Interviewer: What is the target, and where does the binder sit?

Designer: It is an mRNA-decapping enzyme C-terminal domain-containing protein from Ecdysozoa, possibly just one domain of it. Our nanobody sits on a patch made mostly of strands, where aromatic and aliphatic side chains lie beside two glutamines. All structures and binding effects here are model predictions, and experiments might show otherwise.

Interviewer: Both chains are numbered sequentially, without antibody numbering. The target is: MADKSKTRMNLAAIKKVDPYAKDIVDTSSHVAFYIFNSEQNEWEKTDVEGAFFIYSRNAQPFHSIFINNRLNTTSFVEPITNHLELQAQAPFLLYRNERSRIRGFWFYNSLECERIILLCSLLTH

The starting nanobody is: QVQLVETGGGLVQPGGSLRLSCTASGFTLSTYDVTWYRQAPGKQRELVAVIFTKWGITNYTDSVRGRFTISRDNTKNMVYLQMNSLKPEDTAVYYCNVKGSGSWGQGTQVTVSS

This is the structural model for those sequences.
């Protein structure tokens, strides 16, 4: 018996920023988002931190990442496309959208990270 | 089965520095992501630093960020962990590893104590 009330609330939150959201596919309880500053060769922690979701969509791209930000009201959504380049070592999942920016998720739970890495690898091909 | 050898540990005072070395026989480290882990008595092994093959990128656990630097020297087939401003909580056995190695080496003991 899943926590259907919590799932409905989470999906409703996702739908507020992405009306094409269909189902939650996987989750991680606590993730912090980082952006790599190539000029200073440093990772910069952002103001995005919270519960992490991979969800399916009724339109392309058929999956996206959502973070339910606990630090402020700024929503995080990242489309999962076959152009997304990944590099991962738990508890880190790094990615680059096209050629411009390297970003990363820092997972507080390494086992959840390992599961999410495998799923993202399958979804990006 | 691939094995990595860790060296460079020792006893240092708080605020001191050490450089750990990671070497491999029978394969080239430069084509692998290399990760340093540590394990203190009674604790689970935790990631300390990683050097990725893609994009020339490194990353660190928060407790060592700004104090430790992972690097590689491809001419010597080595990966290093430079540890500065050492604290008692850094006391642990340190291991390097690559994905798919199948086993852990003996590690190198780092002890930070006054």
């Amino acid at each position: 018996m899943a926590d259907k009330s919590k799932t409905r609330m989470n999906l409703a939150a996702i739908k507020k920023v992405d009306p094409y959201a269909k189902d939650i596919v996987d989750t991680s309880s606590h993730v912090a988002f980082y952006i790599f500053n190539s000029e200073q060769n440093e990772w910069e922690k952002t103001d995005v931190e919270g519960a992490f979701f991979i969800y399916s969509r009724n339109a392309q791209p058929f999956h996206s990442i959502f973070i339910n930000n606990r630090l402020n009201t700024t929503s995080f959504v990242e489309p999962i496309t076959n152009h997304l380049e990944l590099q991962a070592q738990a508890p880190f999942l790094l990615y680059r959208n096209e050629r411009s920016r390297i970003r990363g998720f820092w997972f507080y739970n390494s086992l959840e990270c390992e599961r999410i890495i495998l799923l993202c690898s399958l979804l990006t091909h | 089965q691939v094995q990595l050898v860790e060296t460079g540990g020792g006893l240092v005072q708080p605020g001191g520095s050490l450089r750990l070395s990671c070497t491999a026989s029978g394969f080239t480290l430069s084509t692998y992501d290399v990760t340093w882990y540590r394990q203190a008595p009674g604790k689970q092994r935790e990631l300390v630093a990683v050097i990725f093959t893609k994009w020339g990128i490194t990353n660190y656990t928060d407790s060592v960020r700004g104090r430790f630097t992972i690097s590689r020297d491809n001419t010597k087939n080595m990966v290093y962990l430079q540890m500065n401003s050492l604290k008692p909580e850094d006391t642990a056995v340190y291991y390097c590893n690559v994905k798919g190695s199948g086993s852990w080496g003996q590690g190198t003991q780092v002890t930070v104590s006054s």

How do they meet?

Designer: Mostly through CDR2, where Phe52, Trp55 and Ile57 cover target residues including Phe36, Trp43, Leu94 and Ile102. The binder's Asp33 and Tyr37 hydrogen-bond to the target's Gln87 and Gln89, respectively. Each trial mutates the parent, meaning the best design so far.

Interviewer: The first trial puts glutamate in place of Asp33 in CDR1 and lysine in place of Thr58 in CDR2. What happens?

Designer: The pair is predicted to diminish binding sharply. Asp33 bonds to the target's Gln87 and the Thr58 backbone to its Trp43, but the variant has no reliable placement. Glutamate's extra length may spoil the first bond.

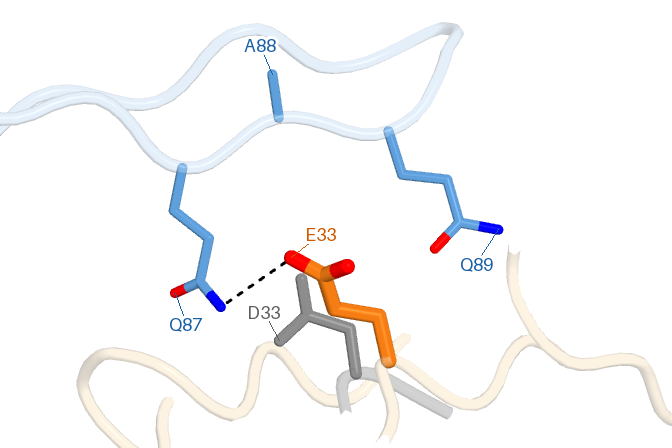
Glutamate in place of Asp33 near Gln87, Ala88 and Gln89, with the old side chain gray, the new orange and target residues blue. These views use one predicted model apiece and draw its polar contacts as dashes; the text follows the consensus of the predictions, so the two can differ.

Interviewer: What about leucine in place of both Phe52 and Ile57?

Designer: This is predicted to diminish binding greatly, leaving the pose uncertain. The parent's Phe52 spans the target's Gln87, Ala88, Gln89 and Leu94, while Ile57 meets Phe36, Trp43 and Ile102. Leucine keeps the hydrophobicity, so shape probably matters.

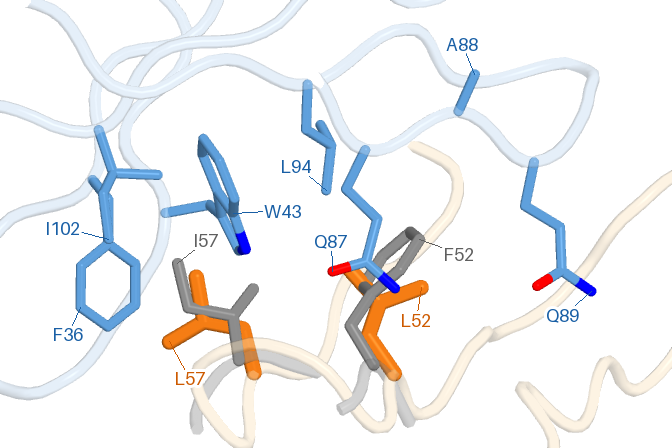
Leucine in place of Phe52 and Ile57, with the target's Phe36, Trp43, Gln87 and Leu94.

Interviewer: And asparagine in place of Asp33, with glutamate in place of Ile57?

Designer: They are predicted to diminish binding severely, and no trustworthy complex emerges. Asparagine could in principle still bond to the target's Gln87, but glutamate brings charge to a hydrophobic patch, a plausible cost.

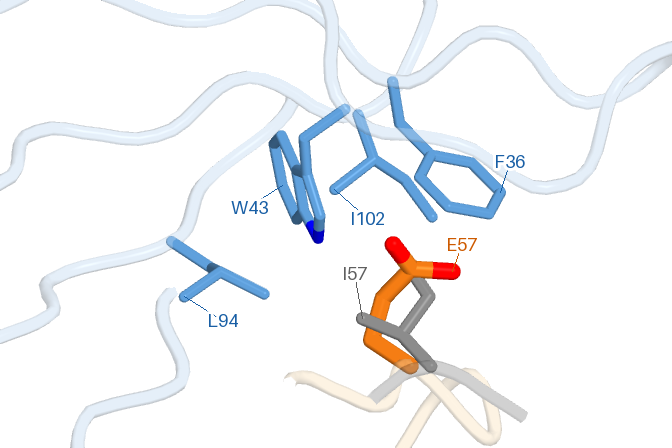
Glutamate in place of Ile57, beside the target's Phe36, Trp43, Leu94 and Ile102.

Interviewer: Next comes lysine in place of Phe52 and tyrosine in place of Thr58.

Designer: That trial is predicted to diminish binding heavily, with no dependable pose. A flexible, charged lysine seems a poor substitute for a ring against the target's Leu94, though tyrosine may contribute.

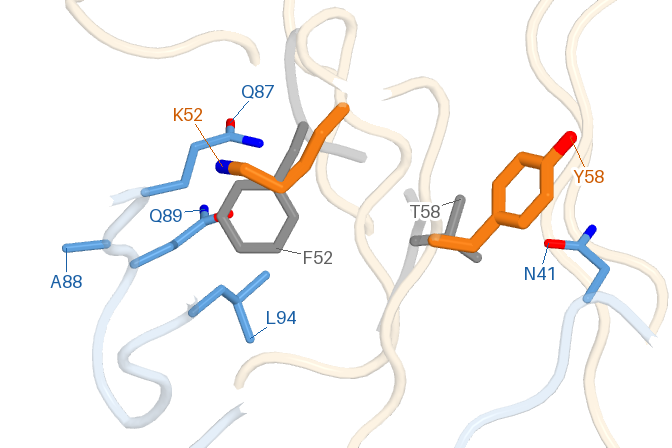
Lysine in place of Phe52 and tyrosine in place of Thr58, with the target's Asn41, Gln87, Gln89 and Leu94.

Interviewer: How about threonine in place of Val34 in CDR1, and leucine in place of Trp55?

Designer: Together they are predicted to diminish binding. Position 34 makes no lasting target contact either way. Leucine gains backbone hydrogen bonds to the target's Gln87 and Arg96 but loses tryptophan's contacts with Glu85 and Tyr95, so it may cover too little surface.

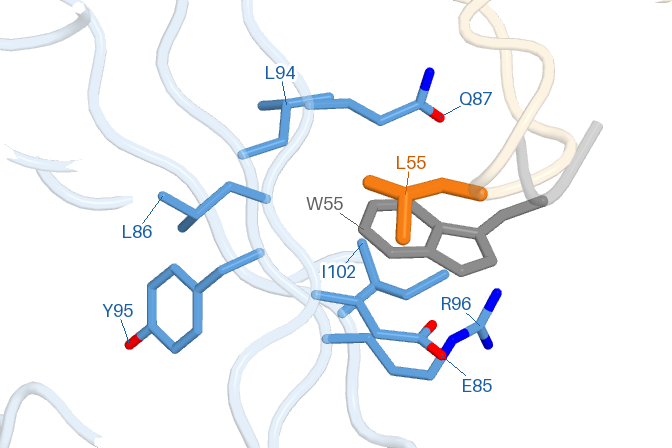
Leucine in place of Trp55, among the target's Glu85, Gln87, Tyr95 and Arg96.

Interviewer: What follows from proline in place of Asp33 and isoleucine in place of Phe52?

Designer: The combination is predicted to diminish binding drastically, and its placement is unresolved. Proline cannot reproduce aspartate's bond to the target's Gln87, and isoleucine lacks the flat ring. Either could be responsible.

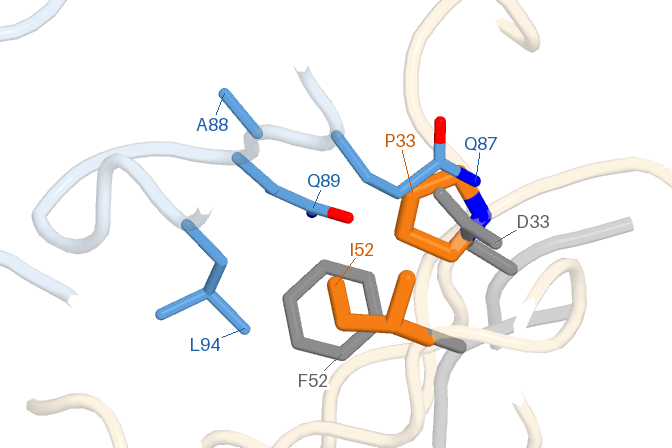
Proline in place of Asp33 and isoleucine in place of Phe52, near the target's Gln87, Ala88, Gln89 and Leu94.

Interviewer: Then phenylalanine in place of Trp55, and glutamate in place of Lys99 in CDR3?

Designer: These are predicted to boost binding, and both enter the parent. Phenylalanine keeps tryptophan's contacts, adds the target's Leu86 and makes a backbone hydrogen bond to Gln87. The binder's Phe52 also reaches the target's Phe92, while Leu47 replaces Val50 against Gln89. The smaller ring may seat better, but Glu99, though it only grazes Gln89, could share the credit.

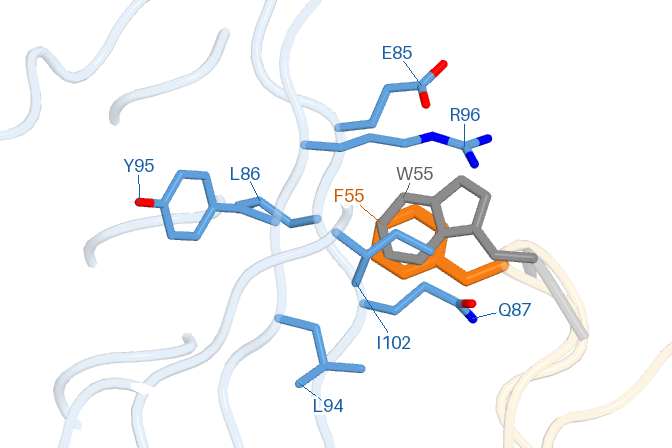
Phenylalanine in place of Trp55, with the target's Glu85, Leu86, Gln87 and Leu94.

Interviewer: On that parent, what about tryptophan in place of Phe55 and valine in place of Ile57?

Designer: This is predicted to diminish binding steeply. Tryptophan loses the target's Leu86 and Gln87, including the hydrogen bond, and valine loses Leu94 and Ile102. The binder's Phe52 also leaves Phe92, suggesting a looser fit across the loop.

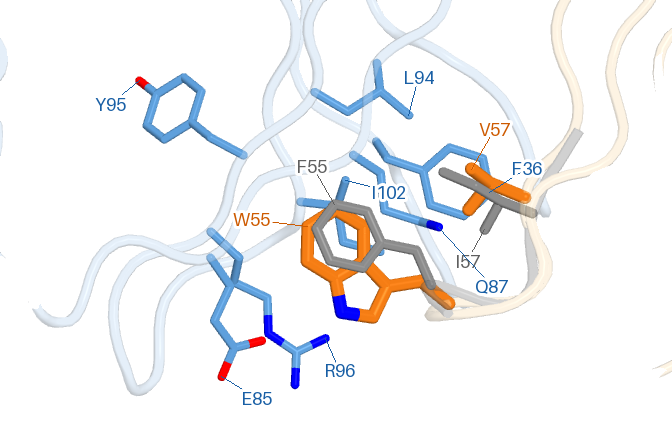
Tryptophan in place of Phe55 and valine in place of Ile57, near the target's Phe36, Gln87, Leu94 and Ile102.

Interviewer: And asparagine in place of Thr53 in CDR2, with tyrosine in place of Phe55?

Designer: Both together are predicted to diminish binding sharply, without a credible pose. Thr53 only brushes the target's Gln87, whereas Phe55 is closely surrounded. Tyrosine's hydroxyl may find no partner there, or asparagine may disturb the loop.

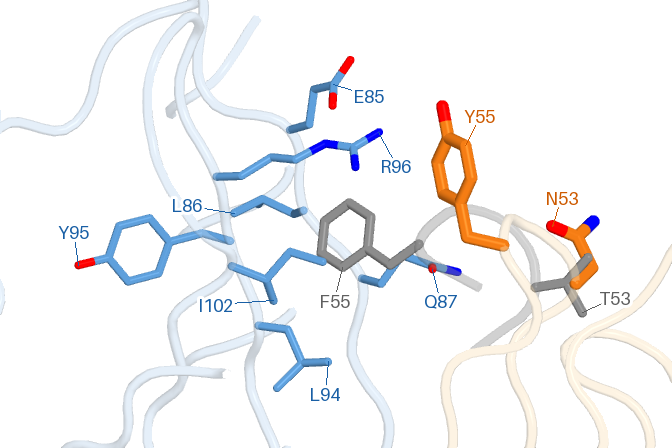
Tyrosine in place of Phe55 and asparagine in place of Thr53, laid onto the parent's pose near the target's Gln87, Leu94 and Arg96.

Interviewer: Suppose we have histidine in place of Phe52 and isoleucine in place of Thr58.

Designer: That is predicted to diminish binding greatly, and the arrangement becomes uncertain. Histidine retains a ring, but a smaller, polar one, perhaps unsuited to the target's Phe92 and Leu94. Isoleucine's share is unknown.

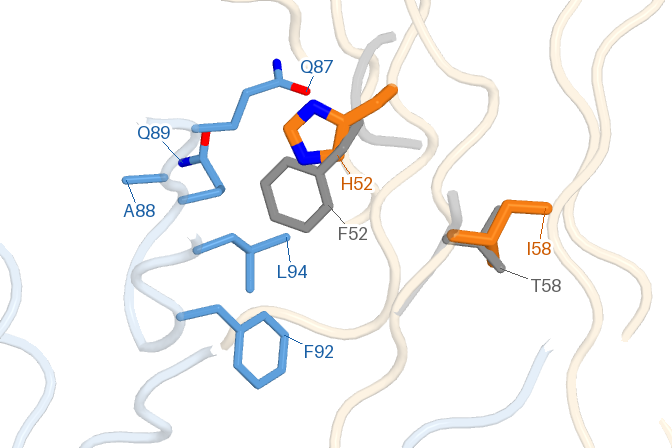
Histidine in place of Phe52 and isoleucine in place of Thr58, laid onto the parent's pose near the target's Gln89, Phe92 and Leu94.

Interviewer: What of isoleucine in place of Thr35 in CDR1, and serine in place of Thr58?

Designer: They are predicted to leave binding about unchanged, so the parent stays. Isoleucine turns a glancing contact with the target's Gln89 into a fuller one, but the binder's Leu47 loses that contact. Serine preserves the bond to Trp43, which uses the backbone.

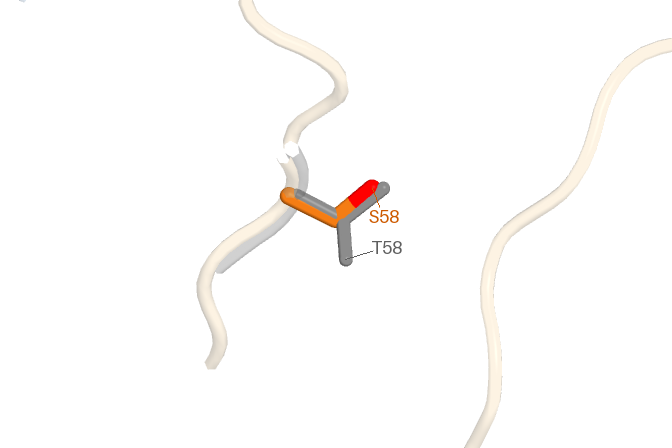
Serine in place of Thr58, with no target residue close enough to be drawn.

Interviewer: Next is histidine in place of Lys54 in CDR2, and methionine in place of Ile57.

Designer: The pair is predicted to diminish binding severely, with no convincing placement. Lys54 lies against the target's Glu85 and Gln87, and histidine has less reach and usually no charge. Methionine gives up isoleucine's compact branching. Either might matter.

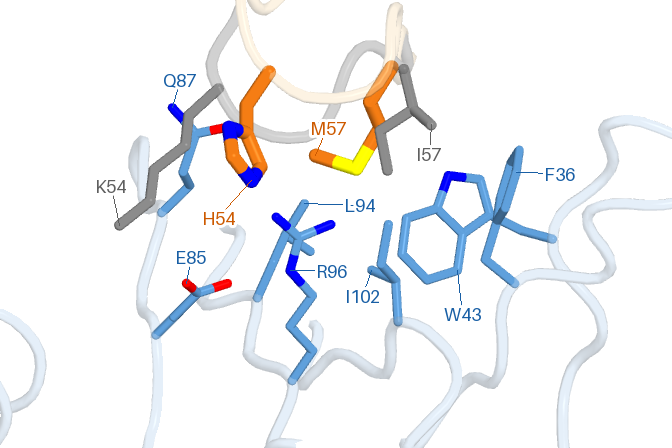
Histidine in place of Lys54 and methionine in place of Ile57, laid onto the parent's pose near the target's Phe36, Trp43, Glu85 and Gln87.

Interviewer: And leucine in place of Phe52, with serine in place of Thr58?

Designer: These are predicted to diminish binding heavily. Leucine keeps the target's Gln87 and Leu94 but loses Ala88, Gln89 and Phe92, and serine now only skims Trp43. A new bond from the binder's Lys54 to the Leu86 backbone does not compensate. Since serine was tolerated earlier, the missing ring is the likelier cause.

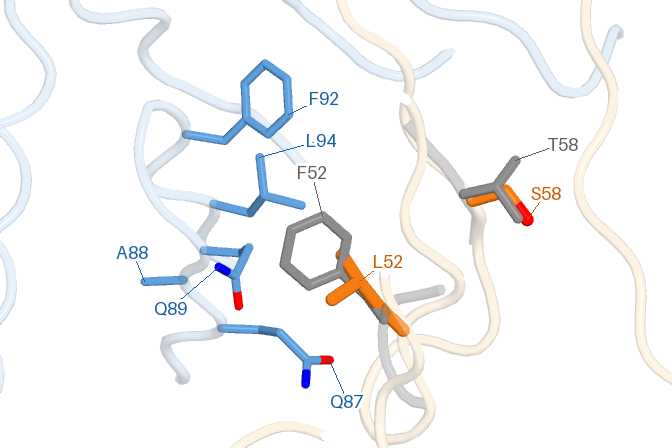
Leucine in place of Phe52 and serine in place of Thr58, with the target's Ala88, Gln89, Phe92 and Leu94.

Interviewer: How does arginine in place of Lys54 fare, with methionine in place of Asn59 in CDR2?

Designer: The trial is predicted to diminish binding. Arginine adds hydrogen bonds to the target's Leu86 and Arg96 but leaves Glu85. Methionine keeps Trp43 and Phe92 and trades Trp106 for Leu94, while the binder's Asp62 picks up Trp106. These contacts don't clearly explain the decline.

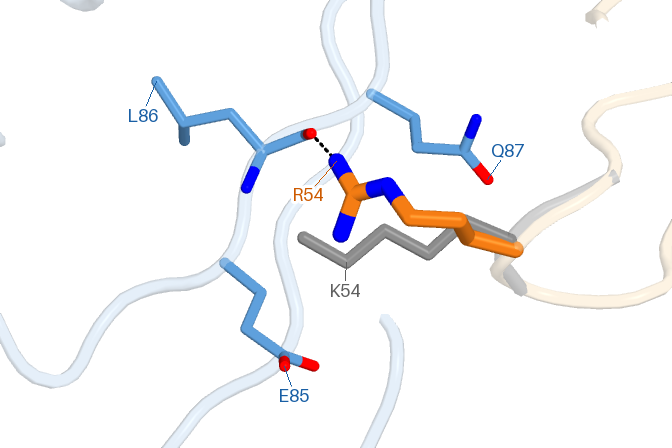
Arginine in place of Lys54, beside the target's Glu85, Leu86 and Gln87.

Interviewer: What about alanine in place of Val50 in CDR2, and glutamine in place of Glu99?

Designer: They are predicted to diminish binding drastically, leaving no reliable pose. Val50 rests against the target's Phe92, and alanine may leave a gap. Removing the charge at position 99 could also count.

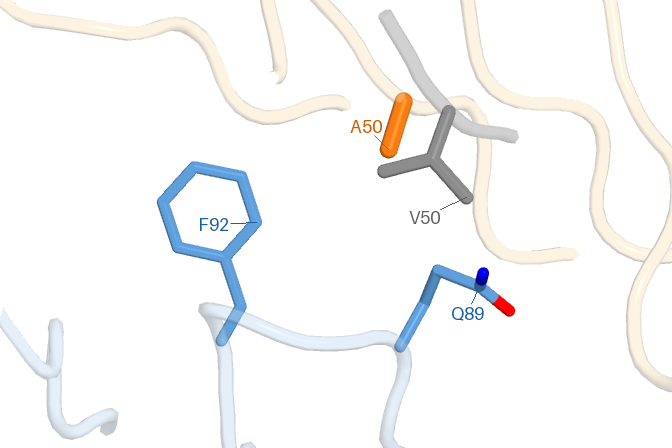
Alanine in place of Val50, near the target's Gln89 and Phe92.

Interviewer: And isoleucine in place of Val50, with glycine in place of Lys54?

Designer: This is predicted to diminish binding steeply, and the pose is doubtful. Isoleucine may crowd the target's Phe92, while glycine removes the side chain lying along Glu85 and Gln87 and may loosen the loop.

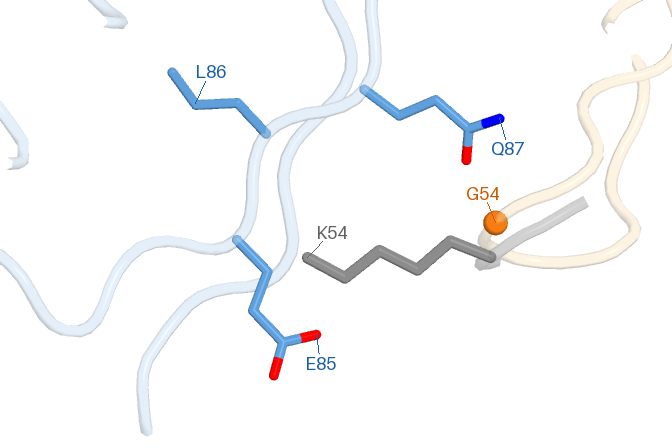
Glycine in place of Lys54, beside the target's Glu85, Leu86 and Gln87.

Interviewer: Now arginine in place of Phe55 and aspartate in place of Thr58?

Designer: The two charges are predicted to diminish binding greatly, with no settled complex. Arginine would face the target's hydrophobic Leu94 and Ile102 and its like-charged Arg96, probably a poor match, though aspartate's effect isn't separable.

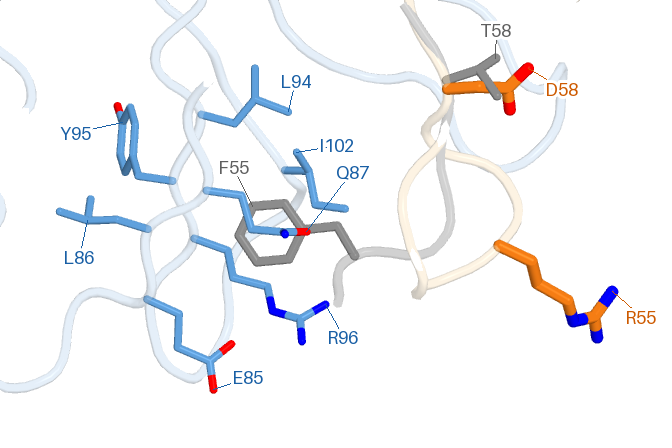
Arginine in place of Phe55 and aspartate in place of Thr58, laid onto the parent's pose near the target's Leu94, Arg96 and Ile102.

Interviewer: What about valine in place of Ile57, and aspartate in place of the binder's Gly102 in CDR3?

Designer: This pairing is predicted to boost binding and becomes the parent. The contacts don't explain why: valine keeps only the target's Phe36, losing Trp43, Leu94 and Ile102, and neither glycine nor aspartate touches the target steadily. Valine's earlier setback came alongside Trp55, so its effect may depend on its neighbors.

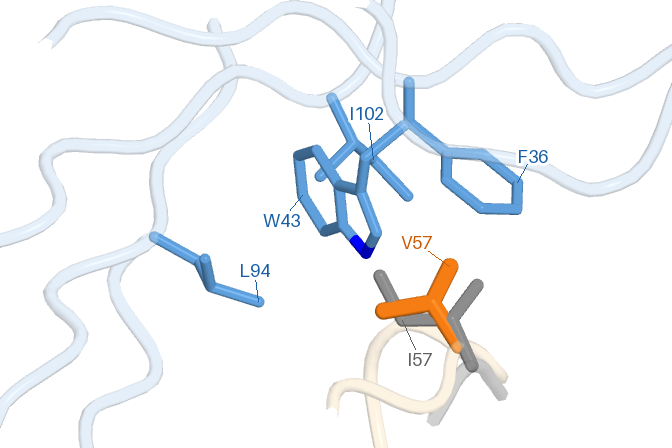
Valine in place of Ile57, with the target's Phe36, Trp43, Leu94 and Ile102.

Interviewer: And tyrosine in place of Phe55, with phenylalanine in place of Asn59?

Designer: That is predicted to diminish binding sharply, with no trustworthy pose. The hydroxyl at position 55 is again suspect, but a ring at 59 might also crowd the target's Trp43, Phe92 and Trp106.

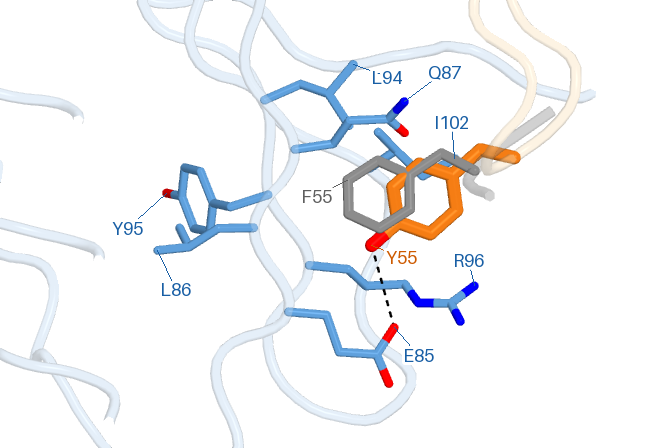
Tyrosine in place of Phe55, among the target's Glu85, Gln87, Leu94 and Arg96.

Interviewer: Which design comes out best overall?

Designer: The one carrying Phe55, Val57, Glu99 and Asp102. It is predicted to boost binding greatly over the start, with moderate confidence in its interface. Its sequence is: QVQLVETGGGLVQPGGSLRLSCTASGFTLSTYDVTWYRQAPGKQRELVAVIFTKFGVTNYTDSVRGRFTISRDNTKNMVYLQMNSLKPEDTAVYYCNVEGSDSWGQGTQVTVSS

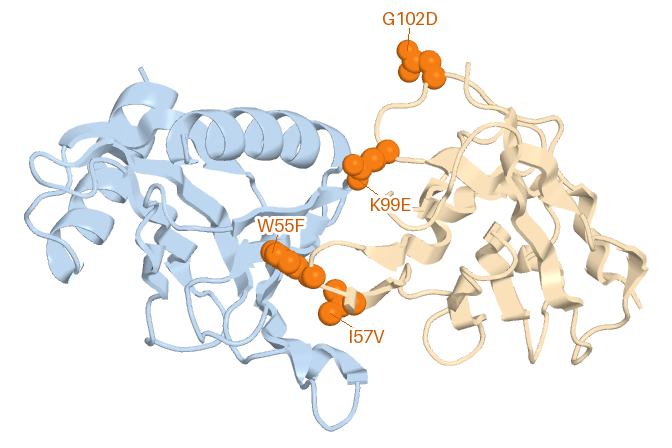
The whole final complex, with the target pale blue, the binder pale orange and side chains that differ from the start as orange spheres.

Interviewer: So what does this target want from a binder?

Designer: The predictions favor two phenylalanines in CDR2: Phe52 across the target's Gln87 to Gln89, Phe92 and Leu94, and Phe55 against Glu85 to Gln87, Leu94 to Arg96 and Ile102. Around them, they favor valine at binder position 50 against Phe92, a small branched hydrophobe at 57 against Phe36, Lys54 along Gln87 and Asn59 beside Trp43. The binder's Asp33, Tyr37 and a threonine or serine backbone at 58 supply hydrogen bonds to Gln87, Gln89 and Trp43, respectively. Glu99 and Asp102 accompany the gains without a clear contact role.

They disfavor replacing Phe52, putting tyrosine or arginine at 55, and adding charge at 57 or bulk or charge at 58. Every trial pairs two mutations, so these preferences for individual positions remain inferences.